Nanobody mutations against a Bacteroidota histidine kinase/HSP90-like ATPase domain-containing protein

Target sequence, possibly a single domain of the protein: MKSYDVIINHKGNIDLAVIDSILLRLKNYIQDKQLDIVTRKRLYTLAVECLDNIYKHADNLEFHQDMFVEFPPRFIIEKIGEDYMIHTGNVIFEKNKEKITNKINKINSHDQNEINKLYKRALMHAEISDKGGAGLGLIVMARSTGQKIKYDFEKINDKFFYFAMQLTLKK

Starting nanobody (VHH), numbered sequentially rather than by an antibody scheme: QVQLQESGGGLVQAGGSLRLSCKASGINFDFYRFTWYRQAPGKERELVALISVFDVIFTVDSVKGRFTISRDNVQNTVYLEMNNLKPEDTAVYYCNALLIVRGSNYWGQGTQVTVSS

Predicted complex (target, then binder):
Amino acid sequence: MKSYDVIINHKGNIDLAVIDSILLRLKNYIQDKQLDIVTRKRLYTLAVECLDNIYKHADNLEFHQDMFVEFPPRFIIEKIGEDYMIHTGNVIFEKNKEKITNKINKINSHDQNEINKLYKRALMHAEISDKGGAGLGLIVMARSTGQKIKYDFEKINDKFFYFAMQLTLKK
Amino acid sequence: QVQLQESGGGLVQAGGSLRLSCKASGINFDFYRFTWYRQAPGKERELVALISVFDVIFTVDSVKGRFTISRDNVQNTVYLEMNNLKPEDTAVYYCNALLIVRGSNYWGQGTQVTVSS
């Protein structure tokens, strides 16, 4: 029985068909390992939000395929001991770097009770406004993990950065 | 430029202890996973222990309870505390830093650990 396992390791474009395929693989893993309901819900929810985040950035960008050769979208889930690690990577516009940084840092400044309040408030506003967006996704990520979101940026050129996140789901 | 510098190896008698260090520069230390590997003469390089960016630890069964990996994000240093050393622990020990989404995989030059009976 391994205490280290790579569950998902995707490299390349993430469109809706790819997301469906990845989520089916994750669902099969969850069933095969008979994960408890709390872990199952958290892991699946986290995967959905991470993949949606990557998809939205790809959908908003008019890329050359050249950039995806060296800087492809990535989505990785591994199990280390009893914990799950989720790694994401994708290209973003330079102009969005500060905005993403500010959103994550704001979320990371909140404890879990404050995150739960933010979540409830964001759900009410999302119901009123169709423009929910990336803010709700990050709140859901923080709520699902109960941990701070770790992130970094690698400069590609004046217009683009590679944005990487690391999240953990501790049991 | 990325550099990983291992230190703390040497000759030790069986039952003894050593502490290996790996000082990293040229990377965002807090965002990299670190792994100690070892390679005994005539054998393949093998994983010994890893520590994630969230301090989640995995240690292989052959050294579990004897070896402890840790990281100090202030000193940009990874440690391997090795206790109750055995002759079969004799190997060159390598520090590895990995950012998996970018495939950034850096190695130190290794430090020799020799355990005499």
């Amino acid at each position: 029985m391994k205490s280290y396992d790579v569950i998902i390791n995707h490299k390349g474009n993430i469109d809706l068909a790819v997301i469906d395929s990845i989520l089916l693989r994750l669902k099969n893993y969850i069933q095969d390992k008979q994960l408890d309901i709390v872990t199952r819900k958290r892991l699946y929810t986290l995967a959905v939000e991470c993949l949606d985040n990557i998809y939205k950035h790809a959908d908003n960008l008019e890329f050359h395929q050249d950039m995806f050769v060296e800087f492809p979208p990535r989505f990785i889930i591994e199990k280390i001991g009893e914990d799950y690690m989720i790694h994401t990577g994708n290209v973003i516009f330079e102009k969005n770097k500060e905005k993403i940084t500010n959103k994550i840092n704001k979320i990371n400044s909140h404890d879990q009770n404050e995150i739960n309040k933010l979540y409830k408030r964001a759900l009410m506003h999302a119901e009123i406004s169709d423009k929910g967006g990336a803010g709700l996704g990050l709140i859901v990520m923080a709520r699902s993990t109960g941990q701070k979101i770790k992130y970094d940026f690698e400069k590609i050129n004046d217009k683009f950065f590679y944005f990487a996140m690391q999240l953990t789901l501790k049991k | 430029q990325v550099q990983l510098q291992e230190s703390g190896g040497g000759l030790v008698q069986a039952g003894g202890s050593l502490r290996l260090s790996c000082k990293a520069s040229g990377i965002n230390f807090d965002f990299y996973r670190f792994t100690w590997y070892r390679q005994a003469p005539g054998k393949e390089r093998e994983l010994v222990a890893l520590i994630s960016v969230f301090d989640v630890i995995f240690t292989v069964d052959s050294v579990k309870g004897r070896f402890t990996i840790s990281r100090d994000n202030v000193q940009n240093t990874v440690y391997l505390e090795m206790n109750n050393l055995k002759p079969e622990d004799t190997a060159v020990y390598y520090c590895n830093a990995l950012l998996i989404v970018r495939g950034s995989n850096y190695w130190g030059q290794g430090t020799q650990v020799t355990v005499s009976s």

The site lay mostly on the target's strands. It offered nonpolar side chains such as Ile76, Ile80 and Met85 among charged ones such as Glu78, Asp83, Lys150 and Glu154. All three CDRs of the starting binder, the first baseline, reached this surface. Every structure and every change in binding was computed, and none was checked by experiment.

Arg33Phe, in CDR1, was predicted to destabilize the complex. Binder Arg33 had formed a salt bridge with target Glu78 and a hydrogen bond with target Tyr4. The phenyl ring gave up both and lay against target Ile80, Met85 and His87. The added nonpolar contact apparently did not repay the loss of the polar pairings.

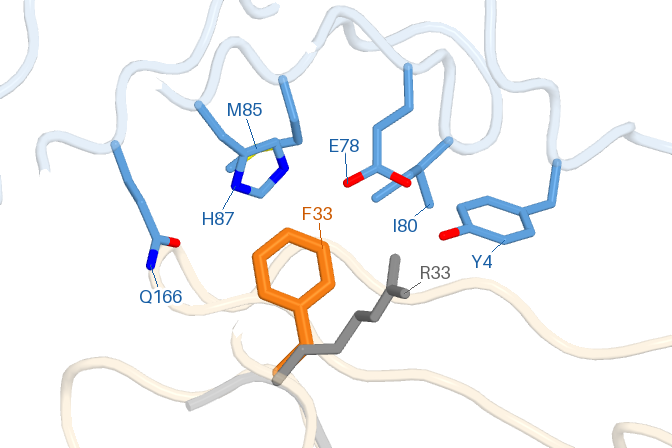
Arg33Phe, with the old side chain in gray, the new one in orange, and target residues including Tyr4, Glu78, Ile80, Met85 and His87 in blue. Dashes in these pictures mark polar contacts in a single prediction; the description keeps to bonds found in a majority of the models.

Phe54His, in CDR2, gave essentially no predicted change from the baseline. Binder Phe54 had rested against target Met85, Lys150, Gln166, Leu167 and Thr168. Histidine lost the Met85 and Gln166 contacts but hydrogen-bonded to target Thr168 and the Lys148 backbone, and made a backbone bond with target Lys170. The exchange of packing for polar contact seemed about even, and Phe54 stayed.

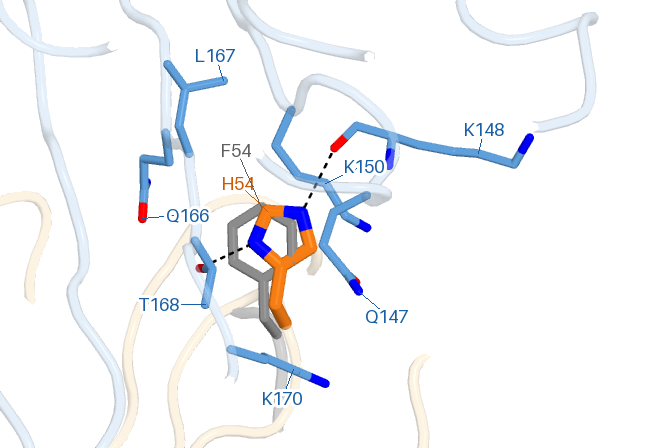
Phe54His beside target Lys148, Lys150, Gln166, Leu167, Thr168 and Lys170.

With Val56Ser, in CDR2, the binder was expected to hold the target more tightly. Valine had touched target Ile80 and Asp83, and serine kept both contacts while adding a hydrogen bond to Asp83. A small hydroxyl was probably a better neighbor for the carboxylate than a methyl group. This mutant became the baseline.

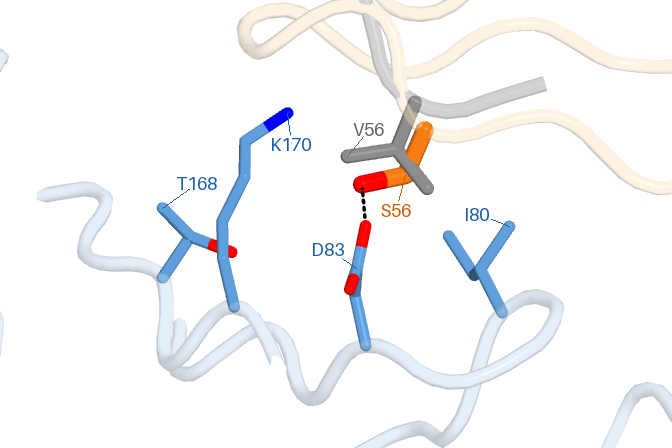
Val56Ser with target Ile80, Asp83, Thr168 and Lys170.

Phe54His/Phe58Asp came out behind the baseline in the prediction. Binder His54 made the same hydrogen bonds as before. In CDR2, Phe58 had leaned on target Ser3 and Tyr4, whereas aspartate touched Met1 and Ser3 and hydrogen-bonded to Ser3 and the Tyr4 backbone. Binder Arg33 lost its bond to target Tyr4. Since Phe54His had been neutral on the earlier baseline, suspicion fell on Asp58 or on the combination. Neither mutation was kept.

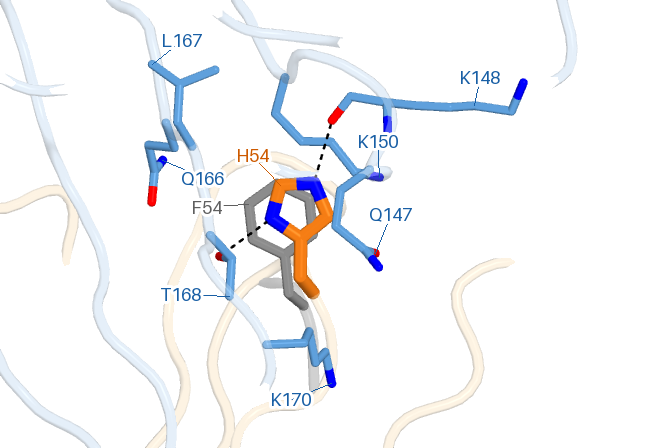
Phe54His from the double mutant, with target Lys148, Lys150, Thr168 and Lys170.

Val101Ala, in CDR3, was of interest because it impaired predicted binding. Valine had fitted against target Arg74, His87 and Thr88, a surface that alanine only grazed. The neighboring binder Arg102 also lost its hydrogen bond to the backbone of target Glu70. A single methyl group was likely too small to fill this spot.

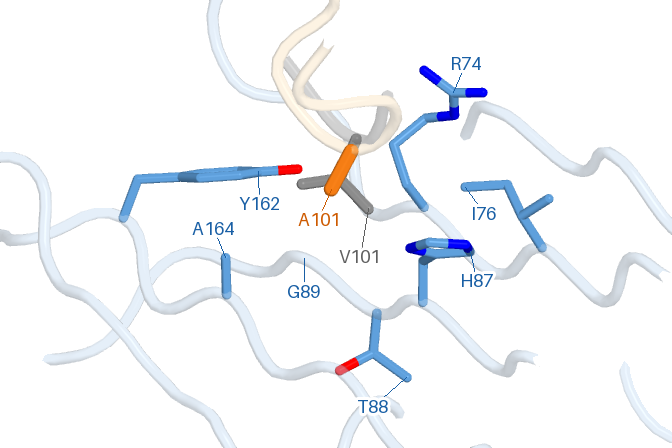
Val101Ala among target Arg74, Ile76, His87, Thr88, Gly89 and Tyr162.

Leu50Trp/Phe58Leu, both in CDR2, strongly destabilized the modelled complex. Binder Leu50 had contacted target Ile80, and tryptophan reached Tyr4 as well. Leu58 kept target Tyr4 but let go of Ser3. Among other shifts, binder Arg33 lost its bond to target Tyr4, and binder Ser56 its packing against target Asp83. The bulky indole may have disturbed this corner, although the two mutations were not separated.

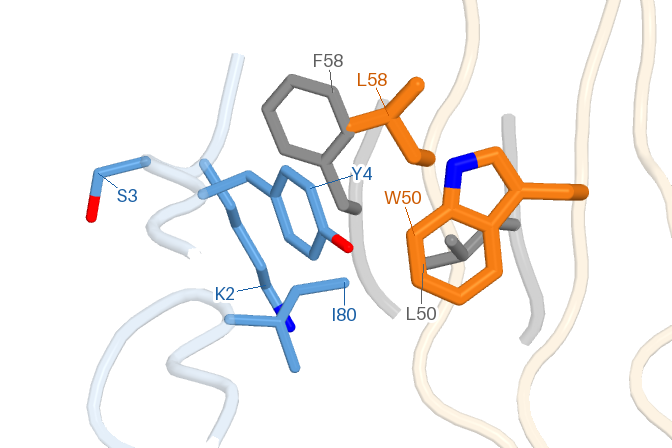
Leu50Trp/Phe58Leu near target Lys2, Ser3, Tyr4 and Ile80.

Asp55Gly, in CDR2, was a predicted improvement on the baseline. Aspartate had only brushed target Lys170, and glycine made no lasting contact, so the contacts did not explain the gain. Glycine may have allowed the loop a more comfortable backbone conformation. The baseline now carried Val56Ser and Asp55Gly.

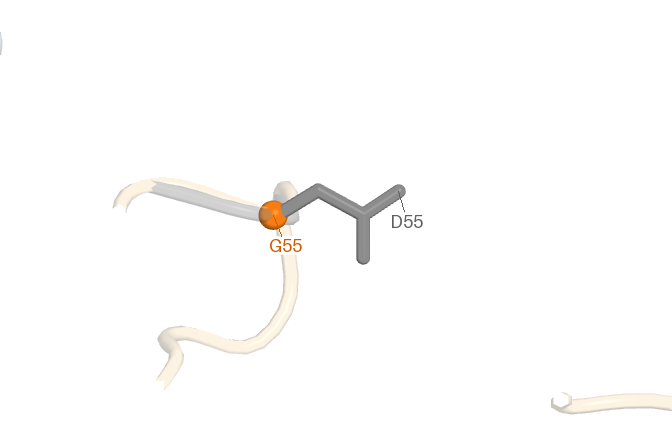
Asp55Gly, with no target residue close enough to be drawn.

With Phe58Ala, the binder was expected to bind about as before. Removing the ring gave up its contact with target Tyr4, while alanine touched target Met1 and Ser3, and binder framework residue Leu47 also reached Met1. An aromatic side chain therefore seemed dispensable here. The baseline was left as it was.

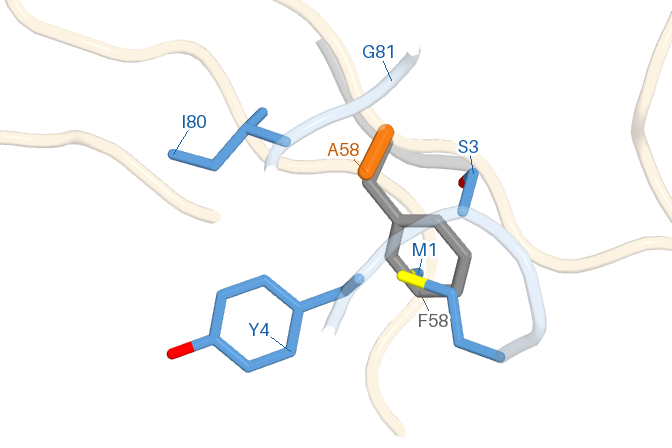
Phe58Ala with target Met1, Ser3, Tyr4 and Ile80.

Leu98Arg, in CDR3, was predicted to fall behind the baseline if tested. Neither side chain had a persistent contact with the target, so the interface offered no direct explanation. An effect on the shape of the binder's own loop was one possibility.

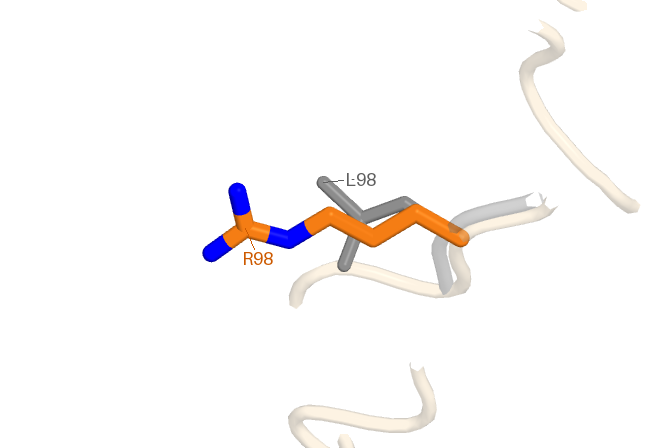
Leu98Arg, with no target residue near enough to appear.

Phe31His/Phe54Val, spanning CDR1 and CDR2, was notable for sharply impairing computed binding. Binder Phe31 had covered target Lys150, Tyr151, Asp152, Ala164, Met165 and Gln166. Histidine retained only the Asp152 contact and the backbone bond with Gln166. Of the broad patch under binder Phe54, valine kept only target Thr168. Stripping so much packing from adjacent patches probably caused the drop, though the share of each mutation was unknown.

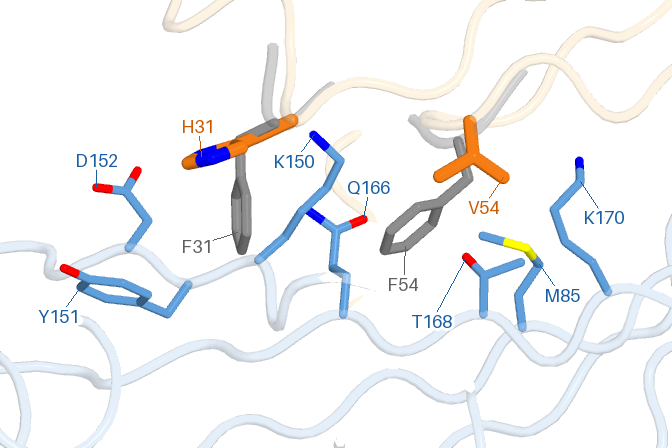
Phe31His/Phe54Val with target Met85, Lys150, Tyr151, Asp152, Gln166 and Thr168.

Arg102Gly, in CDR3, was predicted to destabilize the complex severely. Arginine had formed a salt bridge with target Glu154, lain along Phe71 and Tyr162, and hydrogen-bonded to the Glu70 backbone. Glycine scarcely reached Glu154 and Tyr162, and binder Ile100 lost its backbone bond with target Arg74. The long, charged side chain appeared to anchor this part of the loop.

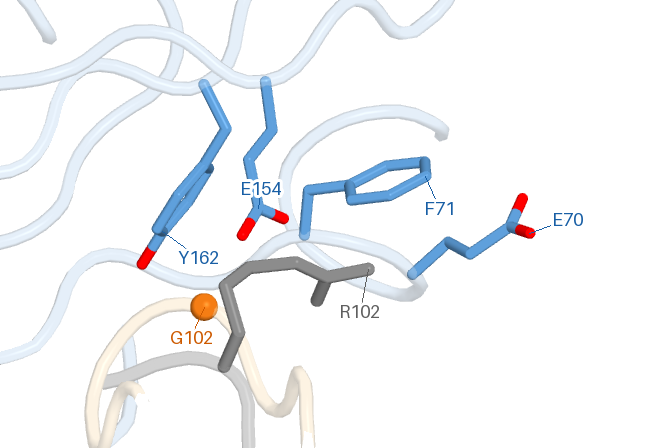
Arg102Gly with target Glu70, Phe71, Glu154 and Tyr162.

Val53Glu, in CDR2, registered no real change from the baseline in the calculation. Valine had touched target Lys150 and Gln166. Glutamate lay against Met85 and Gln166 and made a backbone bond with Lys150, but no salt bridge. New hydrogen bonds also linked binder Asp30, Arg33 and Val101 to target Lys150, His87 and Arg74, respectively. The cost of partly burying a carboxylate may have offset these gains, and Val53 was retained.

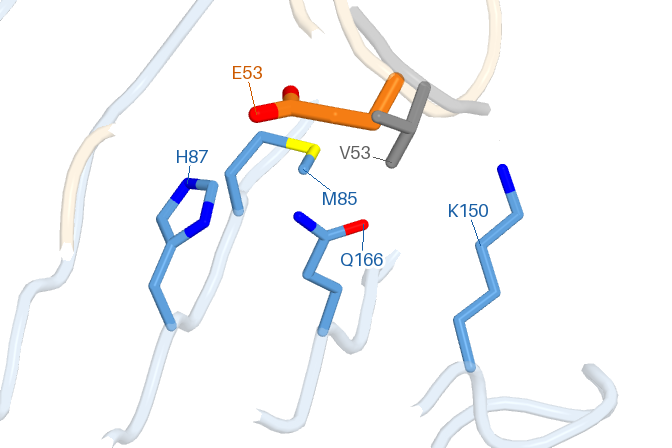
Val53Glu with target Met85, His87, Lys150 and Gln166.

With Asp30Glu/Ser52Glu, the binder was expected to bind far more weakly. In CDR1, Asp30 had been in marginal contact with target Lys150, and Glu30 had no stable partner. In CDR2, Ser52 had touched target Met85. Glu52 added target Ile80 but brought its negative charge close to target Glu78, and binder Arg33 lost its bond to target Tyr4. Charge repulsion was a plausible cause, though neither mutation was tried alone.

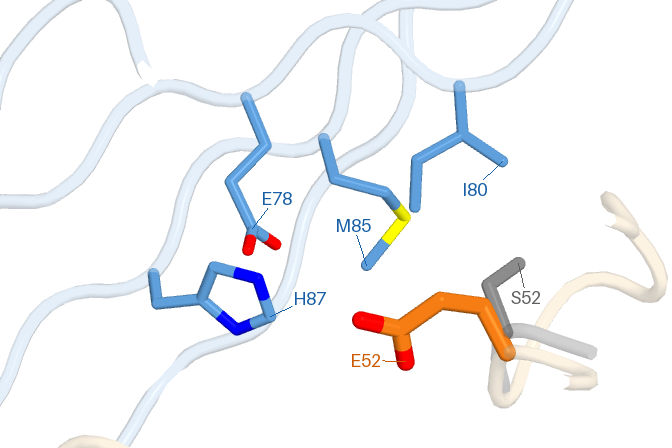
Ser52Glu with target Glu78, Ile80, Met85 and His87.

Ile100Phe, in CDR3, was computed to come out behind the baseline. The ring preserved isoleucine's contacts with target Ile76 and His87 and the backbone bond with Arg74, and extended to target Glu78. With no contact lost, the reason was unclear. The larger group may have crowded the carboxylate that paired with binder Arg33.

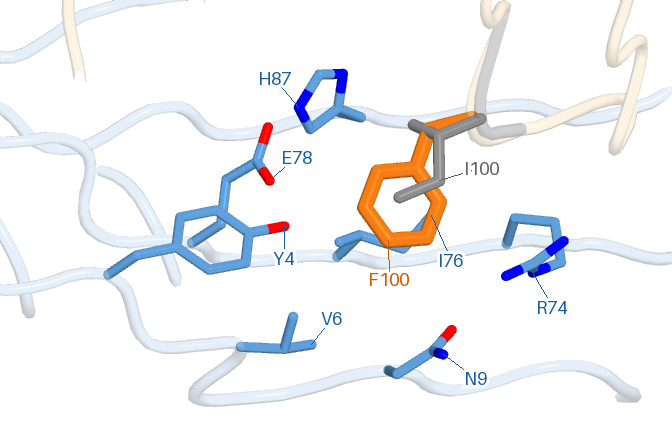
Ile100Phe with target Tyr4, Arg74, Ile76, Glu78 and His87.

Ser56Arg/Ile100His deserved a note because it greatly impaired predicted binding. Binder Arg56 replaced serine's hydrogen bond to target Asp83 with a salt bridge, but came near the like charge of target Lys2. Binder His100 kept isoleucine's contacts and added a hydrogen bond to target Glu78, while binder Phe54 lost its backbone bond with target Lys170. Repulsion at position 56 or a polar ring on the nonpolar target Ile76 could each have outweighed the new pairings.

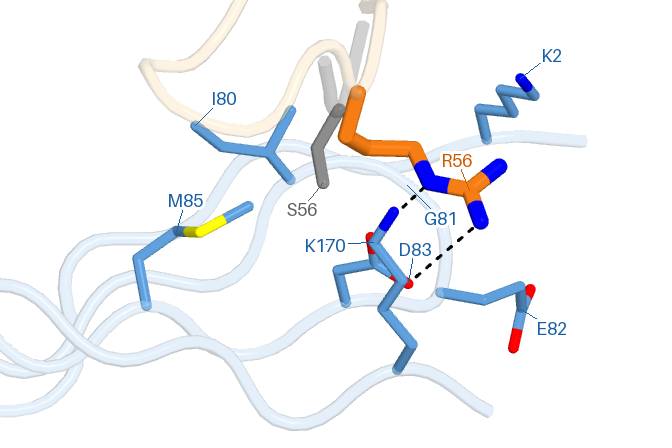
Ser56Arg with target Lys2, Ile80, Gly81, Asp83 and Lys170.

Arg33Thr destabilized the modelled complex. The short side chain lost the links to target Glu78 and Tyr4 and found nothing in their place. Both a large nonpolar residue and a small polar one had now fared worse here, suggesting that arginine's combination of reach and positive charge mattered.

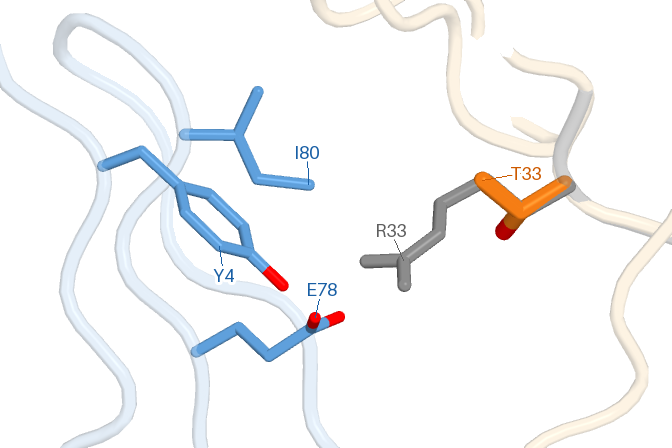
Arg33Thr with target Tyr4, Glu78 and Ile80.

Arg102Lys was a predicted regression from the baseline. Lysine kept the salt bridge with target Glu154 and the contact with Tyr162, but lost Phe71 and the Glu70 backbone. Binder Ile100 again lost its backbone bond with target Arg74. The drop was smaller than with glycine, which suggested that a long cation supplied part of the benefit and the broad guanidinium group added more.

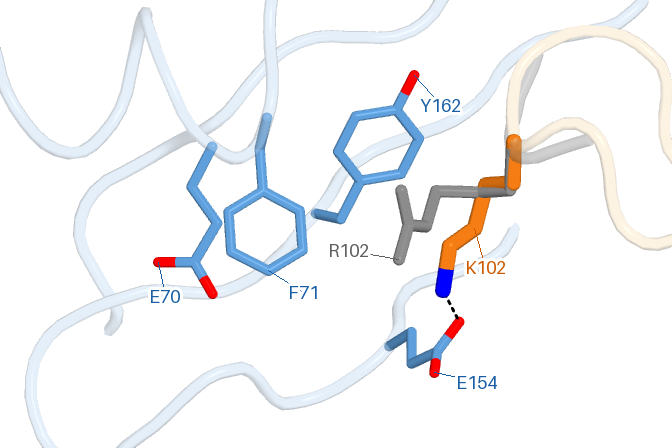
Arg102Lys with target Glu70, Phe71, Glu154 and Tyr162.

With Val53Ser/Phe58Ala, the binder was predicted to bind more tightly. Where valine had only rested against target Lys150 and Gln166, serine hydrogen-bonded to Gln166 and made a backbone bond with Lys150. Binder Asp30 gained a salt bridge and a backbone bond with that same lysine. Ala58 again traded target Tyr4 for Met1, and the backbone bond with target Arg74 passed from binder Ile100 to Val101. Because Phe58Ala alone had been neutral on this baseline, the gain likely came from Ser53, by itself or together with Ala58. Both were carried forward.

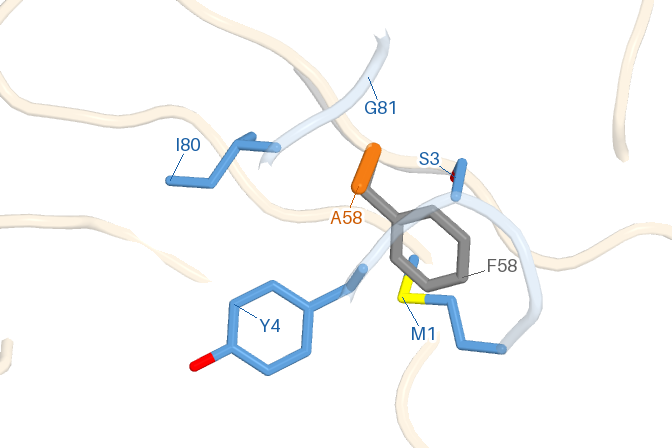
Phe58Ala from the double mutant, with target Met1, Ser3, Tyr4 and Ile80.

The best design was Val53Ser/Asp55Gly/Val56Ser/Phe58Ala. It was predicted to be far better than the start, and its interface was modelled with confidence.

Final sequence: QVQLQESGGGLVQAGGSLRLSCKASGINFDFYRFTWYRQAPGKERELVALISSFGSIATVDSVKGRFTISRDNVQNTVYLEMNNLKPEDTAVYYCNALLIVRGSNYWGQGTQVTVSS

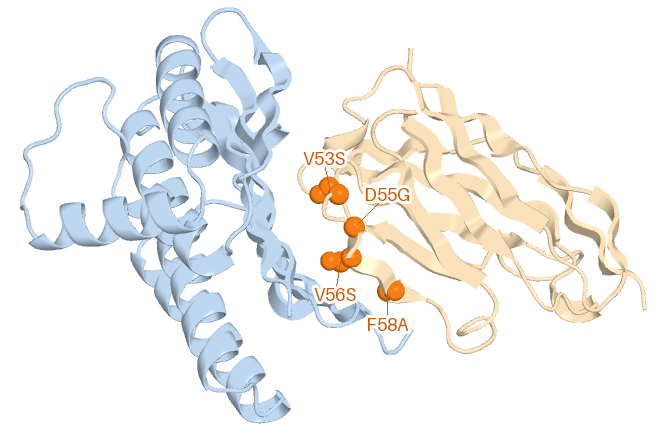
The whole final complex, with the target in pale blue, the binder in pale orange and the side chains that differ from the start as orange spheres.

Overall, the predictions favored a binder with broad aromatic packing and well-placed arginines. Binder Phe31 and Phe54 covered the target strands around Lys150 and Gln166, with histidine tolerated at 54. Binder Arg33 and Arg102 paired with target Glu78 and Glu154, and even lysine fell short at 102. Medium-sized branched side chains, binder Ile100 and Val101, suited the surface around target His87. In CDR2 the predictions favored small residues: serines at 53 and 56 to hydrogen-bond with target Gln166 and Asp83, and glycine at 55, while alanine sufficed at 58. They disfavored replacing either arginine, shrinking Val101, or putting phenylalanine at 100 or arginine at 98. On the less certain evidence of double mutants, they also argued against losing both phenylalanines at 31 and 54, tryptophan at 50, an acid at 52 beside target Glu78, and arginine at 56 near target Lys2.